Nanobody design against the toxin RelE

A phenylalanine on a helix of the addiction module toxin RelE stood out in a binding site otherwise rich in acidic side chains. Every structure and effect described here was computed by a predictive model, and none was measured.

Target sequence: MREIDITEECLEFIDKQDDRVSLKFFQLIEVIGEIKIVNSNFLKKLQSTQFYELRIKAGNEYRIVIFAIDHLNFAECTKAVCLCGFQKKGTKDYKKVIKQAERILEDYQKEK

Starting nanobody: EVQLVESGGGLVQAGGSLRLSCVASGIIISNAVMAWYRQPPGNERDWVATIISDKTFYADSVKGRFTVSRDNAKNTLYLQMNSLEPEDTATYYCWDYRRKIWGQGTLVTVSS

The two are predicted to dock like this:
Amino acid sequence: MREIDITEECLEFIDKQDDRVSLKFFQLIEVIGEIKIVNSNFLKKLQSTQFYELRIKAGNEYRIVIFAIDHLNFAECTKAVCLCGFQKKGTKDYKKVIKQAERILEDYQKEK
Amino acid sequence: EVQLVESGGGLVQAGGSLRLSCVASGIIISNAVMAWYRQPPGNERDWVATIISDKTFYADSVKGRFTVSRDNAKNTLYLQMNSLEPEDTATYYCWDYRRKIWGQGTLVTVSS
């Protein structure tokens, strides 16, 4: 079991999406909370960052940026947080998204 | 102080109906992101449904039989359960995503 927290920024993103995206998000949150080793089709480490991405395919491609709070290895972590989301349209968006995720994580950690 | 209190559980025949209530205090239910979960005897909690804004999302196992709603005047979340089956036997919990709190649960027993 792994506790999955969700930031306001992430909830706002999900609320704006097509219902298929939102449904898959809530389904996948339960999967990544229950399963120790998550299939790389759904969850993958973002190279050269402190983050993971949750992958949602619902017509288009969507990504949720996740931070593993209590362990660098997601398989060993017991608490994680969904920070923000975006629609994947190309490769250039990752730099901006990572900077956004870092700001959100910083705010999240101050409130804790 | 935030508190969630579930009620409305009981014994019901298969094919019957029940309506569960989750009365909230310390939060405004109309803006909350909330879920129903259930824990079958001897098993882990399973996601049942989520409400965010005016959208609802359901687990496949309950879709078409269960309906989530809220009464803002009573600050209460409801779960209407129709066409109940013995496999729906569980303790039902409401969950607030933002406050990370559970209610105490209400037991539903569906007899064949």

Numbering is sequential along each chain and follows no antibody scheme. The phenylalanine, target F26, lay against binder W47 in the framework, T50 and F57 in CDR2, and Y97 in CDR3. Binder K55, R98 and K100 formed salt bridges with target D19, E8 and D5, respectively. Each candidate was made by swapping binder residues in the baseline, the best design up to that point.

Candidate 1. F57H and Y58K changed neighbors in CDR2. F57 had rested on target D19, S22, L23 and F26, while Y58 only grazed target L23. Together, the swaps were predicted to disfavor binding strongly. The model could not place the binder reliably. A polar histidine may have suited the helix face poorly, but the two effects could not be separated.

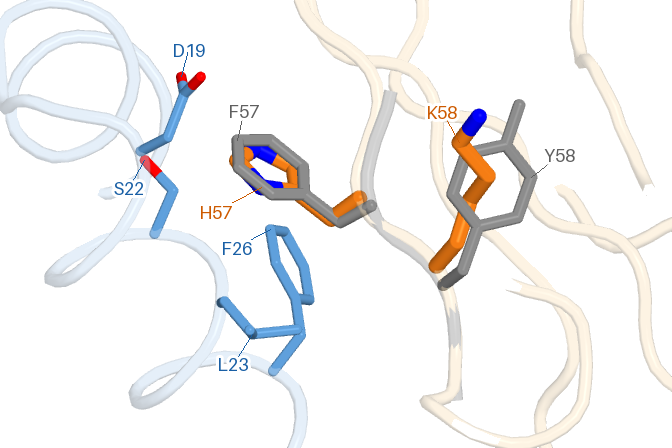
F57H and Y58K with target D19, S22, L23 and F26; old side chains are gray, new ones orange and target residues blue. The close-ups each come from a single predicted structure, whose polar contacts are dashed; the text follows the consensus of the predictions, so the two can differ.

Candidate 2. D54S replaced a CDR2 aspartate that had no consistent target contact. With serine in place, the nanobody came out as a much weaker predicted binder. No dependable binding pose emerged, and the contacts offered no explanation.

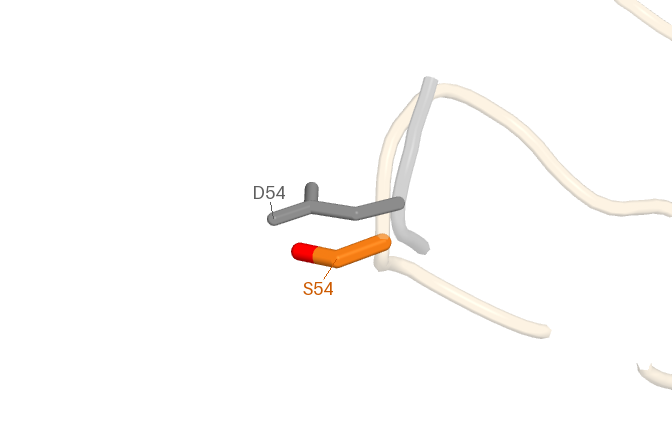
D54S, with no target residue near enough to draw.

Candidate 3. F57I exchanged the ring lying on target D19, S22, L23 and F26 for a branched aliphatic group. Once it was made, the modelled interaction was weakened. I57 no longer reached target D19, and binder W47 lost target F26, although binder I52 gained F26 and binder K55 hydrogen-bonded to target S22. Isoleucine probably covered the helix less fully than a broad ring.

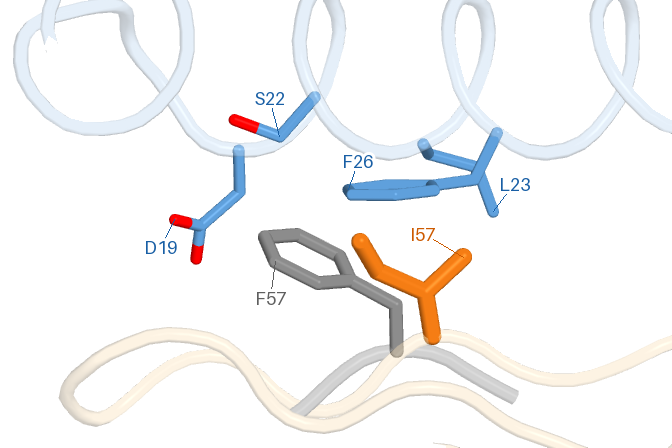
F57I with target D19, S22, L23 and F26.

Candidate 4. I52M altered a CDR2 residue that had touched only target D15. The variant was predicted to associate more readily than the baseline and took its place. M52 kept that contact and added target I14 and F26. Its longer, flexible chain likely reached hydrophobic surface that isoleucine had left uncovered.

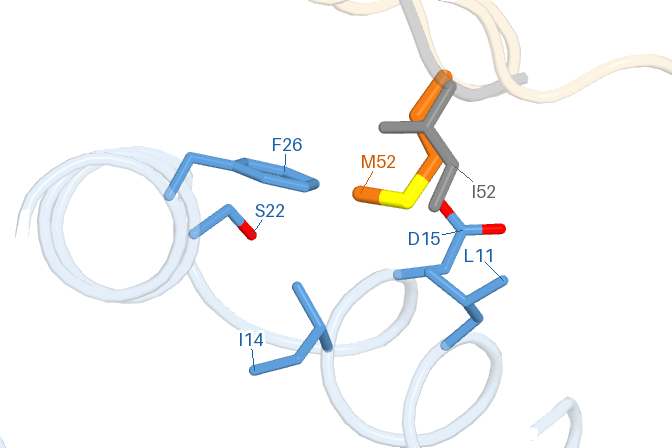
I52M with target L11, I14, D15, S22 and F26.

Candidate 5. K55R in CDR2 came with Y97H in CDR3. K55 had paired with target D19 and hydrogen-bonded to the backbone of D15 and Q17; Y97 had lain against target I6 and F26. The pair appeared to disfavor binding heavily in the prediction. R55 added a salt bridge to target D15 and hydrogen bonds to S22 and the D18 backbone. However, H97 hardly met its former partners, and binder Y37 lost target E30. Those losses may have outweighed the polar gains.

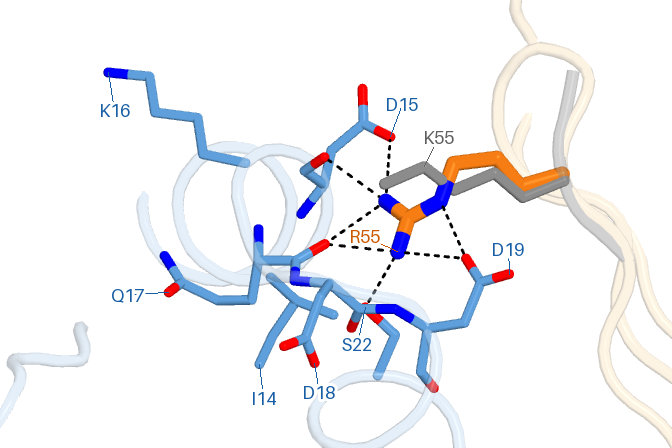
K55R with target D15, Q17, D18, D19 and S22.

Candidate 6. K100R changed the CDR3 lysine that had paired with target D5. The nanobody ended up a far weaker binder in the model. R100 kept the salt bridge, but framework contacts shifted. Binder Y37 lost target E30, which gained a backbone hydrogen bond from binder W47, and binder E44 and D46 sat near target E34 and E30, respectively. Repulsion between these acids may have contributed.

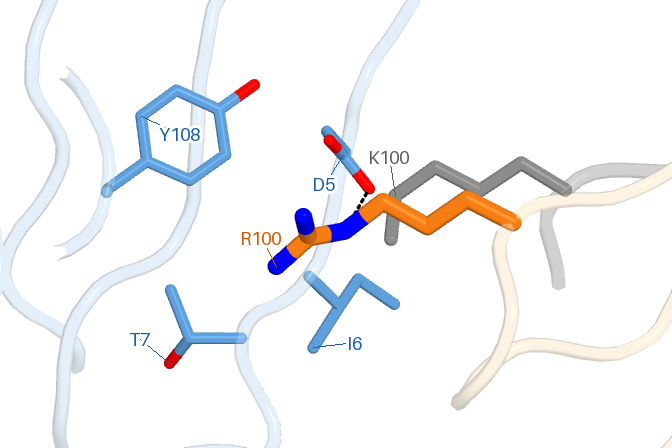
K100R with target D5, I6, T7 and Y108.

Candidate 7. K55R was combined with Y58K. K55 had engaged target D19 and the backbone of D15 and Q17, while Y58 had brushed target L23. With both swaps made, the computed interaction was strengthened, and they joined I52M in the baseline. R55 retained the lysine's bonds and added a salt bridge to target D15 and a hydrogen bond to S22; K58 remained marginal. Arginine's broad guanidinium group, able to serve several partners at once, was the likelier cause, though this candidate did not isolate it.

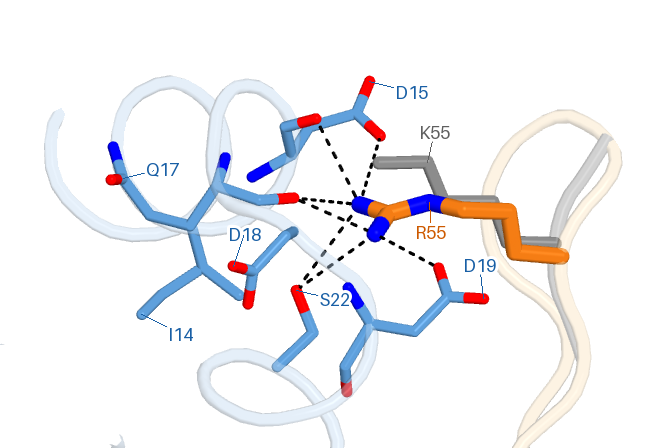
K55R with target I14, D15, Q17, D18, D19 and S22.

Candidate 8. R55K and R98K turned two arginines into lysines. R55 had linked target D15, Q17, D19 and S22, and R98 in CDR3 had paired with target E8. This variant was expected to associate far less readily than the baseline. K98 preserved its salt bridge, whereas K55 held only target D19, suggesting that the damage lay at position 55.

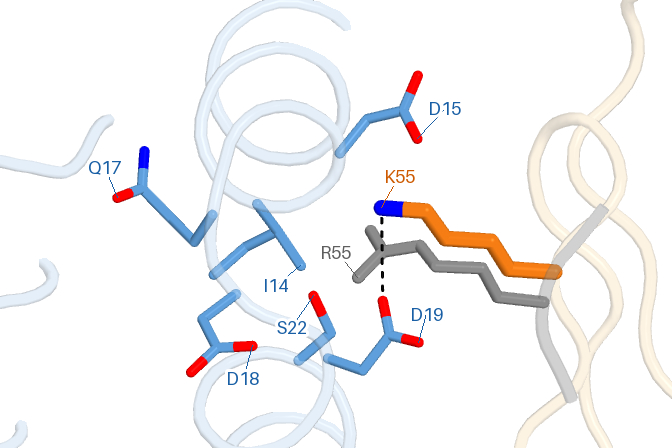
R55K with target D15, Q17, D19 and S22.

Candidate 9. V33S in CDR1 accompanied R55K. V33 had no lasting target contact, while R55 had bonded to target D15, Q17, D19 and S22. Taken together, the swaps were predicted to disfavor binding sharply. S33 likewise found no steady partner. K55 kept the backbone bonds and target D19 but lost the D15 salt bridge and the S22 hydrogen bond, a plausible source of the decline.

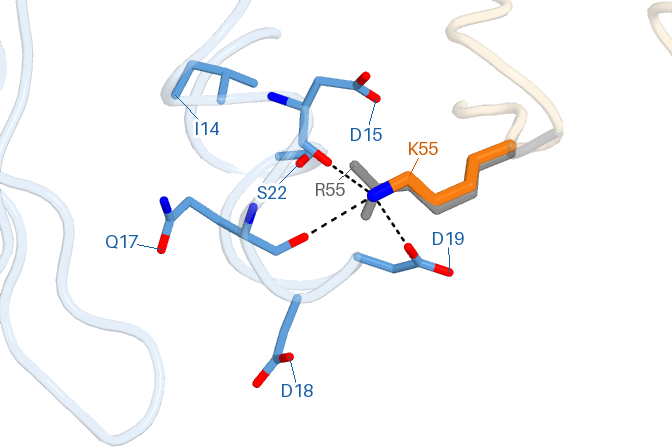
R55K beside the target stretch that includes D15, D19 and S22.

Candidate 10. V33S was paired with K100R, altering a valine with no regular target partner and the lysine bridged to target D5. The result was a much weaker predicted binder. S33 skimmed target L11, and R100 kept target D5 while reaching E111 and Y108. Binder Y97 gained target L11 but lost F26, and binder W47 lost its packing against target E30. The extra salt bridge apparently could not offset the disturbed aromatic packing, though neither swap could be blamed alone.

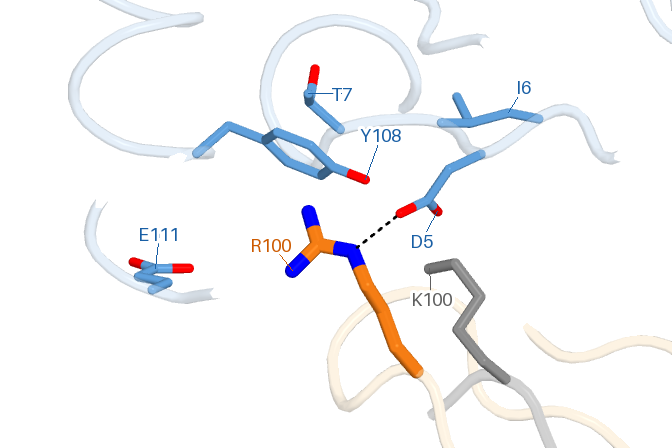
K100R with target D5, I6, T7, Y108 and E111.

Candidate 11. R55K alone removed the arginine that had tied together target D15, Q17, D19 and S22. Once lysine was restored, the modelled interaction was severely undermined. K55 contacted only target D19. This isolated the value of arginine, at least alongside binder K58, and suggested that its network of bonds mattered beyond its charge. R55K could therefore have been enough to account for candidates 8 and 9.

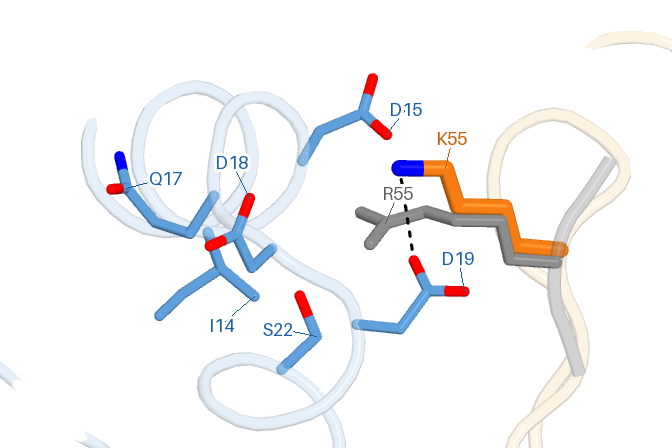
R55K with target I14, D15, Q17, D18, D19 and S22.

Candidate 12. F57I was tried on the updated baseline, where F57 still covered target D19, S22, L23 and F26. The variant was predicted to associate much less readily. This time I57 lost target F26. Binder S53 gained a backbone hydrogen bond to target D15 and binder Y97 met target L11, but binder D54 came close to the like-charged D15. Both isoleucine results suggested that the ring was needed to span the whole patch.

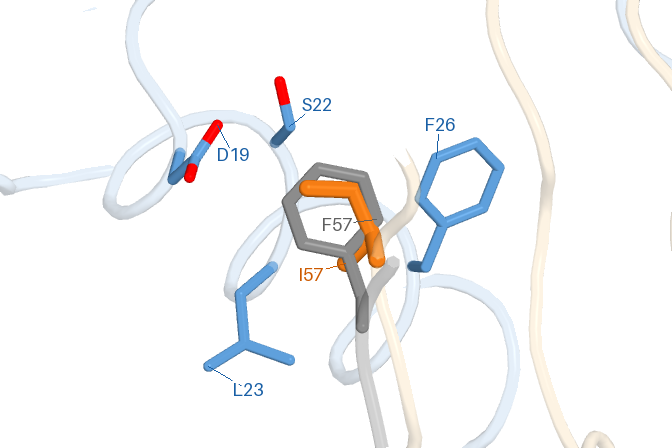
F57I beside target D19, S22, L23 and F26.

Candidate 13. D54S was repeated, with D54 still lacking a stable target contact. On its own, the swap appeared to disfavor binding greatly in the model. S54 made no steady contact either, so the interface did not explain the loss. Aspartate might have helped shape the CDR2 loop.

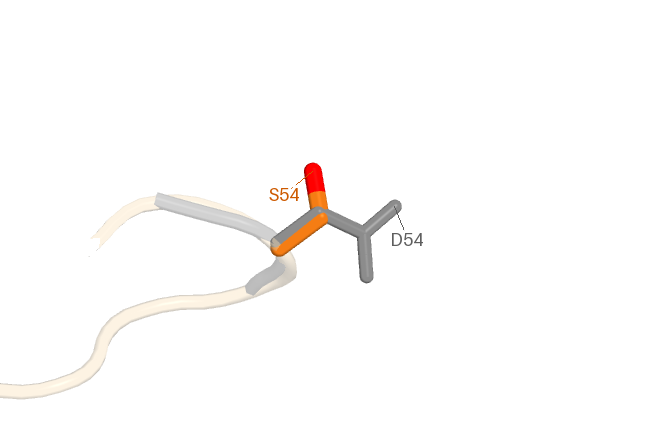
D54S, with no target residue within drawing range.

Candidate 14. K100R was retested alone, again replacing the lysine paired with target D5. The nanobody ended up a weaker binder by prediction. R100 kept both the packing and the salt bridge, leaving the loss unexplained. The shifts seen in candidates 6 and 10 did not recur, so they could not be the general reason that arginine fared poorly here.

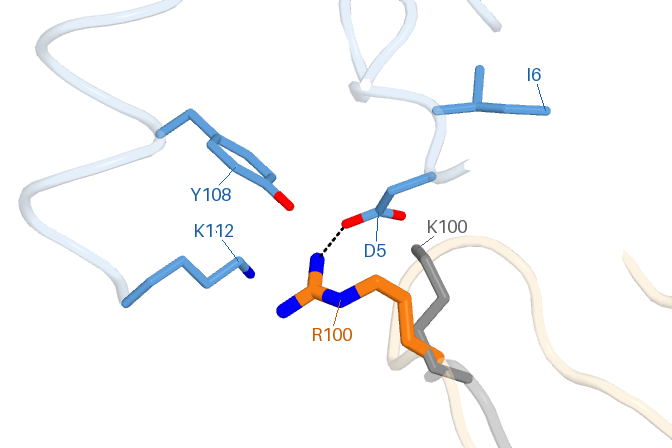
K100R with target D5, I6, Y108 and K112.

Candidate 15. R55Y and Y97R replaced the arginine bonded to target D15, Q17, D19 and S22 and the tyrosine resting on target I6 and F26. After these swaps, the computed interaction was badly weakened. No reliable pose was available to inspect. Both were plausible mismatches: one took positive charge away from an acidic patch, and the other brought it to a hydrophobic one.

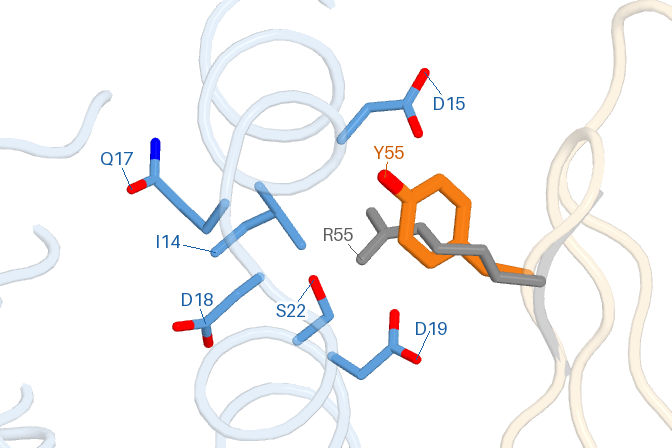
R55Y laid onto the earlier design's pose, with target D15, Q17, D19 and S22.

Candidate 16. R55T put a short, neutral side chain in place of the arginine spanning target D15, Q17, D19 and S22. The variant was expected to associate far less readily than the baseline. Its placement on RelE was uncertain. Threonine presumably lacked both the reach and the charge to bridge the two aspartates.

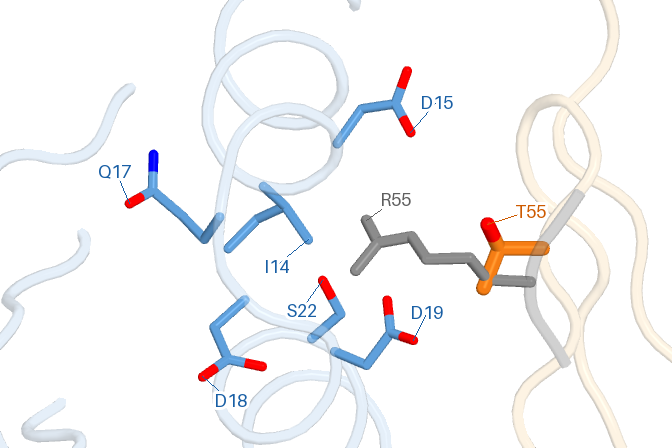
R55T with target D15, Q17, D19 and S22.

The best design overall was candidate 7, carrying I52M, K55R and Y58K. It was predicted to bind far better than the starting nanobody, and its interface was modelled with confidence.

Final nanobody: EVQLVESGGGLVQAGGSLRLSCVASGIIISNAVMAWYRQPPGNERDWVATIMSDRTFKADSVKGRFTVSRDNAKNTLYLQMNSLEPEDTATYYCWDYRRKIWGQGTLVTVSS

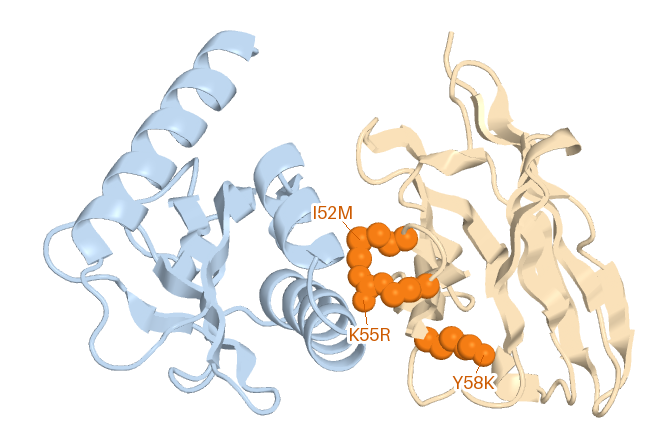
The final complex, with RelE pale blue, the nanobody pale orange and the side chains changed by I52M, K55R and Y58K as orange spheres.

The predictions favored a binder that surrounded target F26 with hydrophobic groups and met the nearby acids with positive charges. In CDR2, that meant a flexible methionine at 52 reaching target I14 and F26, a phenylalanine at 57 lying across the helix, and an arginine at 55 joining target D15, D19 and S22. In CDR3, the favored design kept Y97 on target I6 and F26, R98 at target E8 and K100 at target D5, although only position 100 was tested alone. Binder Y37 and W47 contacted target E30 but were never varied, and no benefit from binder K58 itself was established. The predictions argued against lysine or threonine at binder position 55, smaller side chains at 57, arginine at 100 despite its matching charge, and serine at 54 despite that position's lack of steady target contacts.